Designing a nanobody against a LAGLIDADG homing endonuclease domain

The target, a homing endonuclease LAGLIDADG domain-containing protein from Actinomycetota: MARRAGRLHVAGAMLYWAEGDKGSRNSARLTNSDPDLLVMFVRFLRTYFELPNEKLRVTCNLFADHLDRQVEIEQFWLDLLELPRTCLCKSSVNVYSKYSQKKRRNKLPYGTTRVGVNSTQVVQSIYGSIQEYGGFERPDWLD

The starting binder, a 113-residue nanobody: QVQLQESGGGLVQPGGSLRLSCAASGTDIEGNVMGWYRQAPGKERELVASILKSGLTNYAESVEGRFTISRDNVKNTLYLQMNSLKPEDTAMYYCRDFNEFSWGQGTQVTVSS

A model of the two together, with the target as the first chain:
Amino acid sequence: MARRAGRLHVAGAMLYWAEGDKGSRNSARLTNSDPDLLVMFVRFLRTYFELPNEKLRVTCNLFADHLDRQVEIEQFWLDLLELPRTCLCKSSVNVYSKYSQKKRRNKLPYGTTRVGVNSTQVVQSIYGSIQEYGGFERPDWLD
Amino acid sequence: QVQLQESGGGLVQPGGSLRLSCAASGTDIEGNVMGWYRQAPGKERELVASILKSGLTNYAESVEGRFTISRDNVKNTLYLQMNSLKPEDTAMYYCRDFNEFSWGQGTQVTVSS
């Protein structure tokens, strides 16, 4: 493994272990409502994988009470993650949530957002780092 | 209701410094994602700095190393320290609260020789 800065690399790997999608061998994807986590994940990806912006994809997952703010929420994520609108995938909007009495906007002001990159090399590196820092082996992750 | 009031803009020579302030009411900025945007004549409004709930900061490439965003939670005030100012920094600067997507009215910064 190439020499790495310590804290961000460990943090990104452990974040992915806890919250990342581990069902794929060719895509690294993380979904969360917390801007701090997604900013950290994108910083991790940029710092250790030298990814051009065109490799990153952003998908917003919204509810009906976000609809009047959908464009603002989408642009908020793009601005915060420093990504062009071409990285934005079609948002998933649950319009049937308008029949719910729960106010999703108050608890999830930005909905949830998925950041992903399609790269086997990135996925393999993250899985290797998780095993190294966690001190275990999962050979089925690397197949 | 959230209200944001910017101040601290003005005319400054290249290489100079200004500190912008944004006084907030109707929200506690400690728990919010906050940002500074700017809009130059004929251009779209752009995010130049943001501060997250955790205190982590982000900057546009054009201002990194020269601008510093910070907040004073006791005074409920967001700041933008702007150093080594350049003519291309000339713009109306806006504070924004990302919980309600509120804008302030802006403060003009003009950098000219």

The site is mostly helical. Target residues P35, V39, I73, F76 and L80 offer nonpolar surface among the charged D36, R43, E72 and D79, and loops add R69, E82, P109 and Y110. The binder's CDR2 lies against target D36, V39, R43 and L80, while its CDR3 covers R69, E72, I73, F76 and Y110. Binder V33 in CDR1 touches target P35 and F76, and framework residues Y37 and L47 meet target D79.

Every structure and outcome here is predicted, and none is measured. Numbering is sequential along each chain and follows no antibody scheme. Each trial swaps binder residues in the incumbent, the best design so far, and is judged against it.

1. Per the model, N99D probably lowers affinity for the target. In CDR3, N99 hydrogen-bonds to target Y110 and makes a backbone hydrogen bond to target R69. An acid might seem a good neighbor for that arginine, but the variant cannot be placed reliably on the target. One possible cause is that aspartate lacks the amide's hydrogen-bond donor. N99 stays.

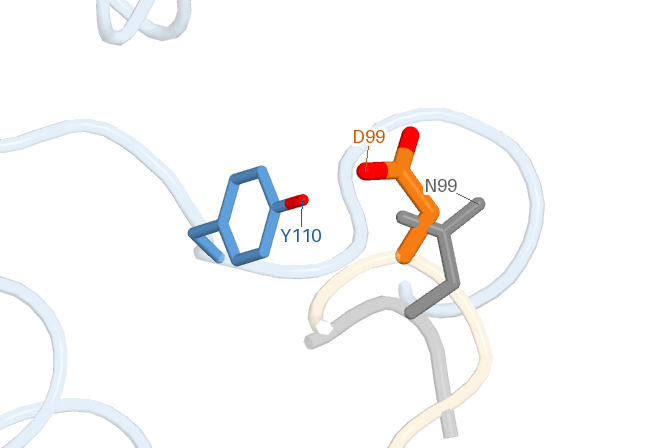
N99D beside target Y110, with the old side chain in gray, the new one in orange and the target in blue. Only one of the repeated predictions is pictured each time, with dashes for its possible hydrogen bonds; the text counts only contacts that most of the models share.

2. F98L in the binder is expected to lower affinity sharply. F98, also in CDR3, rests against target F76 and Y110 and makes a backbone hydrogen bond to the latter. With leucine, no dependable pose emerges. Nonpolar character alone seems insufficient here, and the shorter, branched side chain may fit poorly. The swap is dropped.

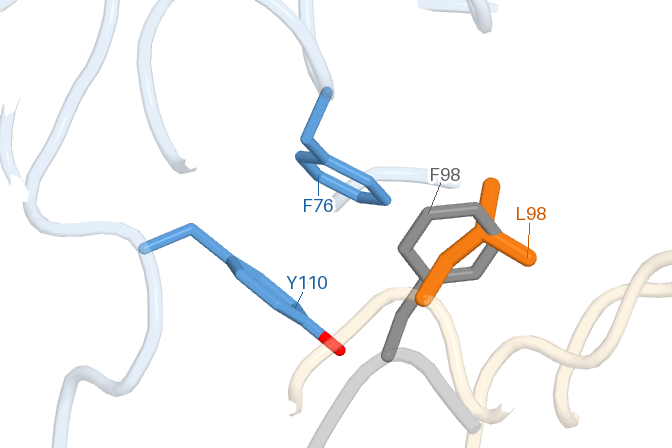
F98L overlaid on the incumbent's pose, with target F76 and Y110.

3. Once F98M is introduced, the nanobody is predicted to bind more tightly. M98 keeps the packing against target F76 and the backbone hydrogen bond to Y110, though it no longer packs against that tyrosine. An aromatic ring is therefore not required. Methionine is unbranched and flexible, so it may adapt to F76 in a way leucine cannot. This variant becomes the incumbent.

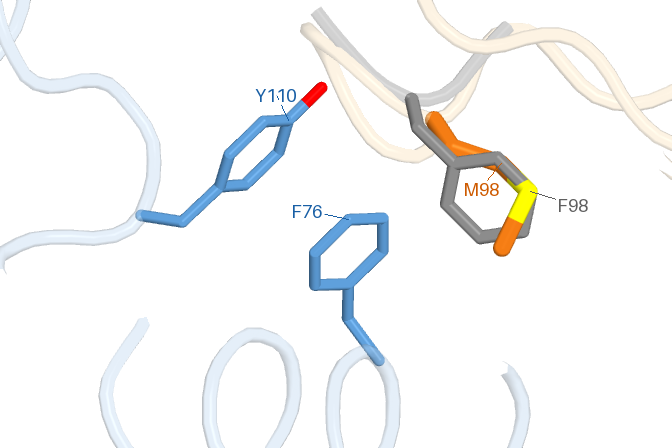
F98M with target F76 and Y110.

4. Due to L52M/S54I, the modelled interaction is severely undermined. In CDR2, L52 nestles among target P35, D36, V39 and L80, while S54 hydrogen-bonds to D36. The variant has no trustworthy pose. Isoleucine cannot replace the serine hydroxyl, and methionine may fill the leucine's niche less well, but the two effects cannot be separated. Neither swap is kept.

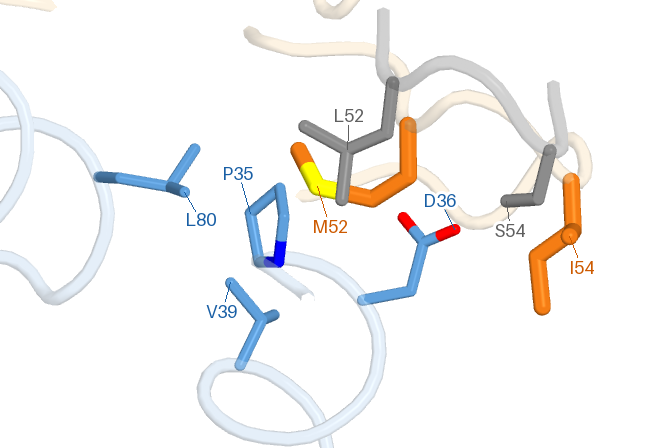
L52M/S54I with target P35, D36, V39 and L80.

5. Engineered into the incumbent, L52F/F101Y is predicted to loosen binding greatly. The first swap puts a rigid ring where L52 fits against target P35, D36, V39 and L80. The second adds a hydroxyl to F101, the CDR3 ring lying across target R69, E72, I73, F76 and Y110. Either enlargement could crowd the interface, but without a reliable pose the cause stays open. Both are discarded.

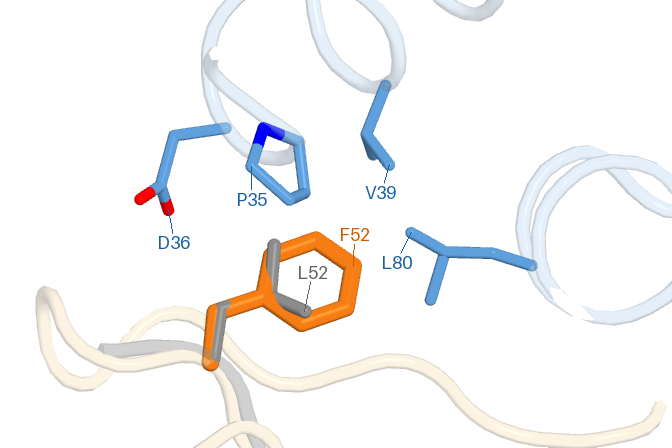
L52F overlaid on the incumbent's pose, with target P35, D36, V39 and L80.

6. Per the model, K53S probably causes a large drop in affinity. K53 in CDR2 only grazes target D36, yet the variant cannot be positioned with confidence, so direct contacts do not explain the result. The lysine may attract the acidic D36 at a distance or support the shape of its own loop. K53 stays.

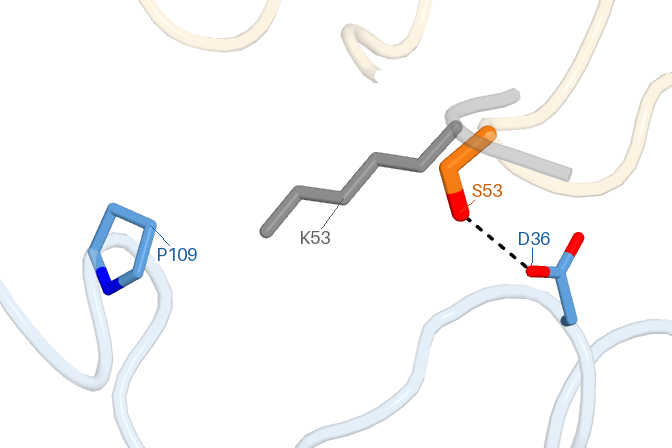
K53S with target D36 and P109.

7. N58Q/N99T is expected to raise affinity for the target. In CDR2, N58 hydrogen-bonds to target R43, whereas the longer Q58 lies against V39 and hydrogen-bonds to the backbone of L80. In CDR3, the incumbent's N99 has just its backbone hydrogen bond to target R69. T99 instead packs against target P109 and Y110 and hydrogen-bonds to Y110, a role suited to a side chain with both a methyl and a hydroxyl. Binder F101 loses its packing against target F76. The gain belongs to the pair, and both swaps are carried forward.

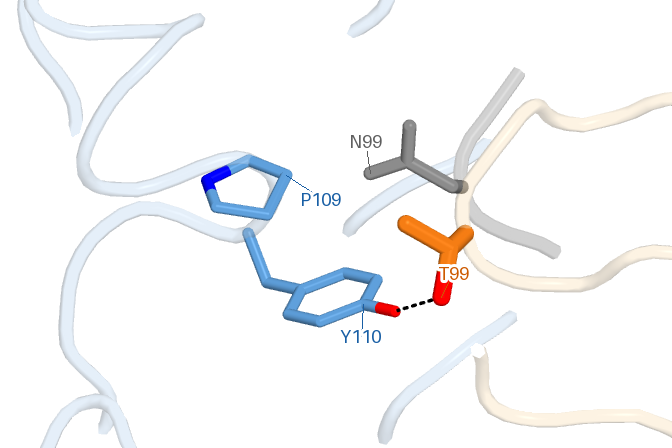
N99T with target P109 and Y110.

8. Once S50I/F101R is introduced, the nanobody is predicted to become a much weaker binder. S50 in CDR2 just brushes target L80, and F101 lies against target R69, E72, I73 and Y110. No credible pose is found for the variant. Isoleucine may be too bulky for the serine's place, or arginine may be a poor substitute for the nonpolar ring. The incumbent stands.

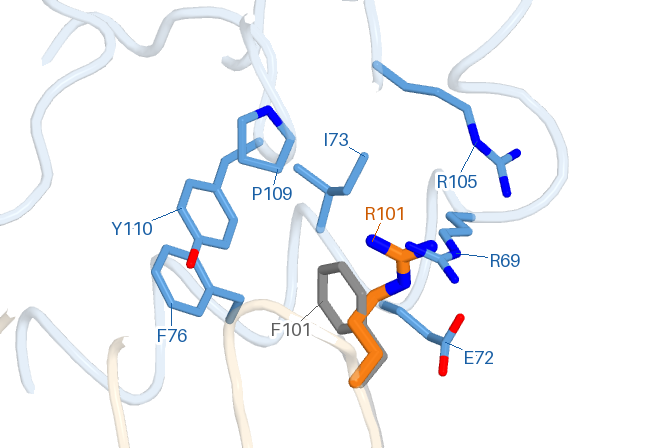
F101R overlaid on the incumbent's pose, with target residues including R69, E72, I73 and Y110.

9. Due to Y59L/F101R, the computed interaction is weakened. Binder position 59 in CDR2 hardly reaches target E82 before or after. R101 forms a salt bridge with target E72 and packs against R69 and P109, but it gives up I73 and Y110 and brings its positive charge close to that of R69. Elsewhere, binder K53 and S54 gain backbone hydrogen bonds to target D36. Against that, binder V33 and Y37 lose their packing against target F76 and D79 respectively, and T99 loses its hydrogen bond to Y110. The new polar contacts apparently fail to cover these costs, and neither swap is kept.

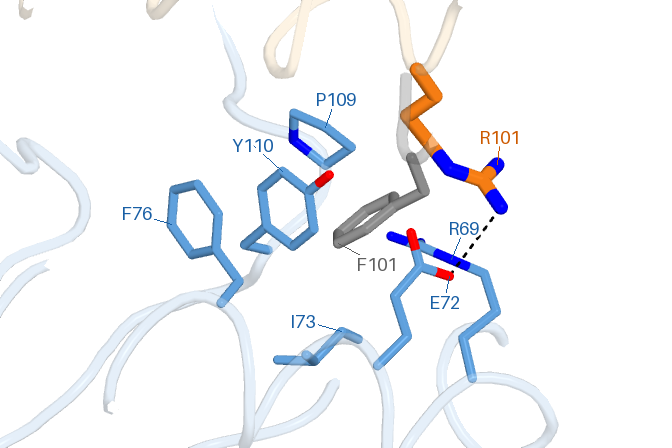
F101R with target R69, E72, I73, F76, P109 and Y110.

10. Engineered into the incumbent, T99W loosens predicted binding considerably. Like threonine, W99 packs against target P109 and Y110, but its hydrogen bond to Y110 now comes from the backbone. So small a change in contacts hardly explains so large a loss. The hydroxyl may matter, or the bulky indole may strain the loop. T99 stays.

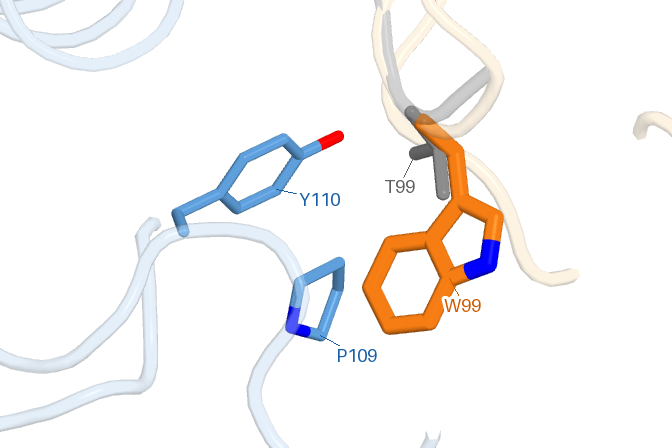
T99W with target P109 and Y110.

11. Per the model, S54N/Y59F probably lowers affinity. N54 leans on target D36 and makes a backbone hydrogen bond to it, in place of the serine's side-chain bond. F59 remains as marginal to target E82 as the tyrosine. A small hydroxyl may be the better partner for the D36 carboxylate, although this trial does not isolate that effect. Both swaps are dropped.

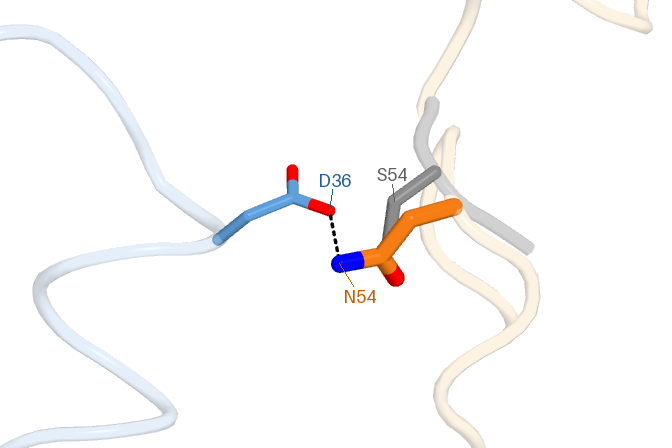
S54N with target D36.

12. V33T/Q58N is expected to lower affinity steeply. V33 in CDR1 touches both target P35 and F76, while T33, with a hydroxyl replacing one methyl, keeps only F76. N58 recovers the hydrogen bond to target R43 but gives up V39 and the backbone of L80. Each swap removes a nonpolar contact, so either or both may be responsible. V33 and Q58 stay.

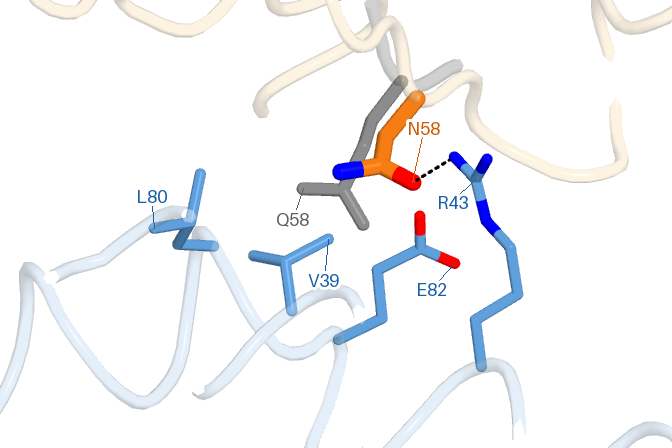
Q58N with target V39, R43, L80 and E82.

13. Once Y59S/E100K is introduced, the nanobody becomes a tighter binder in the model. Binder position 59 only skims target E82, before and after. E100 in CDR3 forms a salt bridge with target R69 in the starting design, but in the incumbent it scarcely reaches that residue, and the same is true of K100. The contacts do not explain the gain. A more positive binder might suit a site with several acidic residues, but neither swap is tested alone. Both enter the incumbent.

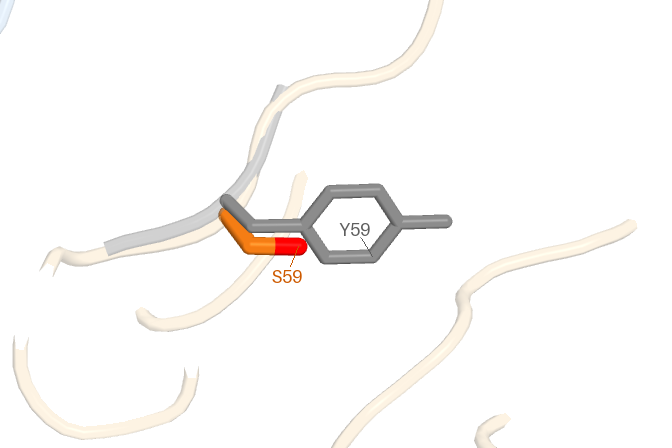
Y59S, with no target residue near enough to be drawn.

14. Due to F101I, the predicted interaction is badly undermined. The incumbent's F101 lies against target R69, E72 and I73, whereas I101 trades I73 for Y110. Binder M98 and T99 gain backbone hydrogen bonds to target Y110, but T99 loses its side-chain bond and packing there, and binder V33 loses target F76. The flat ring may seat CDR3 in a way that the shorter, branched isoleucine cannot. F101 stays.

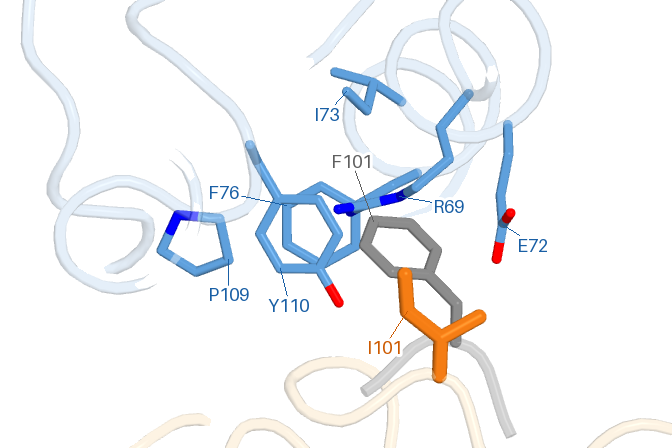
F101I with target R69, E72, I73, F76, P109 and Y110.

15. Engineered into the incumbent, M98L/F101V is predicted to loosen binding drastically. M98 rests on target F76 and F101 on target R69, E72 and I73, and with both shortened the model settles on no reliable arrangement. The result agrees with trials 2 and 14, where a branched aliphatic side chain at either position is costly by itself. The pair is discarded.

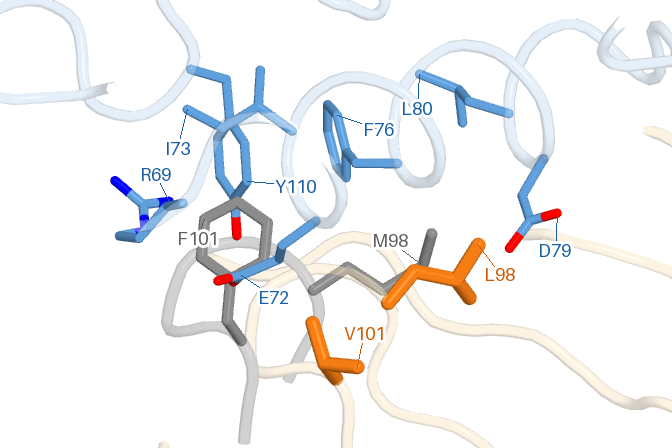
M98L/F101V with target residues including R69, E72, I73 and F76.

16. Per the model, L52E/L56I probably lowers affinity by a wide margin. L52 sits against target P35, D36, V39 and L80, and its CDR2 neighbor L56 against V39 and R43. The variant's placement is too uncertain to give contacts. Glutamate would bring a negative charge into a largely nonpolar niche beside D36, a plausible cause, though the altered branching at position 56 may contribute. Neither swap is kept.

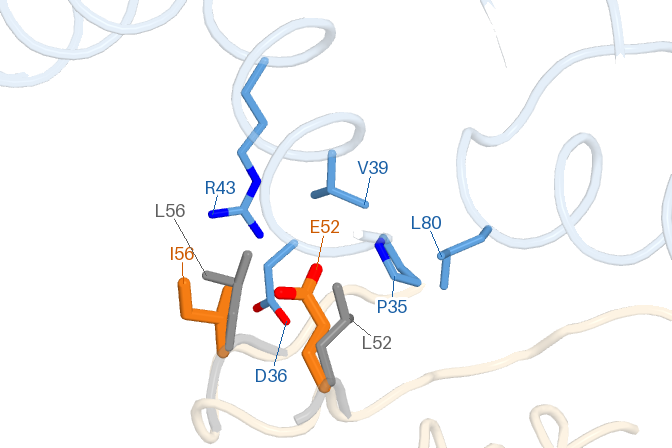
L52E/L56I overlaid on the incumbent's pose, with target P35, D36, V39, R43 and L80.

The best design is the incumbent from trial 13, carrying N58Q/Y59S/F98M/N99T/E100K. It is predicted to bind far better than the starting nanobody, and its interface is modelled with confidence.

Its sequence: QVQLQESGGGLVQPGGSLRLSCAASGTDIEGNVMGWYRQAPGKERELVASILKSGLTQSAESVEGRFTISRDNVKNTLYLQMNSLKPEDTAMYYCRDMTKFSWGQGTQVTVSS

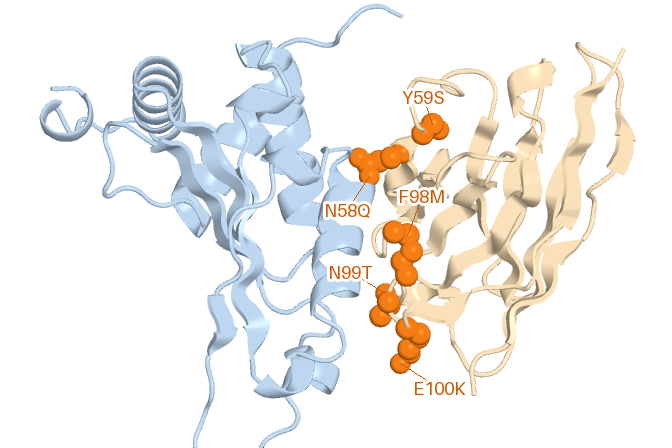
The whole final complex, with the target in pale blue, the binder in pale orange and the side chains that differ from the start as orange spheres.

The predictions favor a binder that covers this target's nonpolar surface with closely fitting side chains and adds neutral hydrogen-bonding groups around it. In CDR2, that means leucine at 52 against target P35, V39 and L80, serine at 54 for target D36, and glutamine at 58 to reach V39 and the L80 backbone. Lysine at 53 is preferred to serine despite its slight contact. Binder V33 spans target P35 and F76, binder L56 and T57 meet R43, and binder Y37 and L47 hold D79, although none of these five is tested alone.

In CDR3, the predictions favor flexible methionine at 98 against target F76, small polar threonine at 99 against P109 and Y110, and phenylalanine at 101 across R69, E72 and I73. Serine at 59 and lysine at 100 are favored as a pair at the rim. The single swaps argue against leucine at 98, aspartate or tryptophan at 99, and isoleucine at 101. The paired swaps argue, less firmly, against arginine, tyrosine or valine at 101, a larger or charged residue at 52, and giving up the hydroxyl at 54.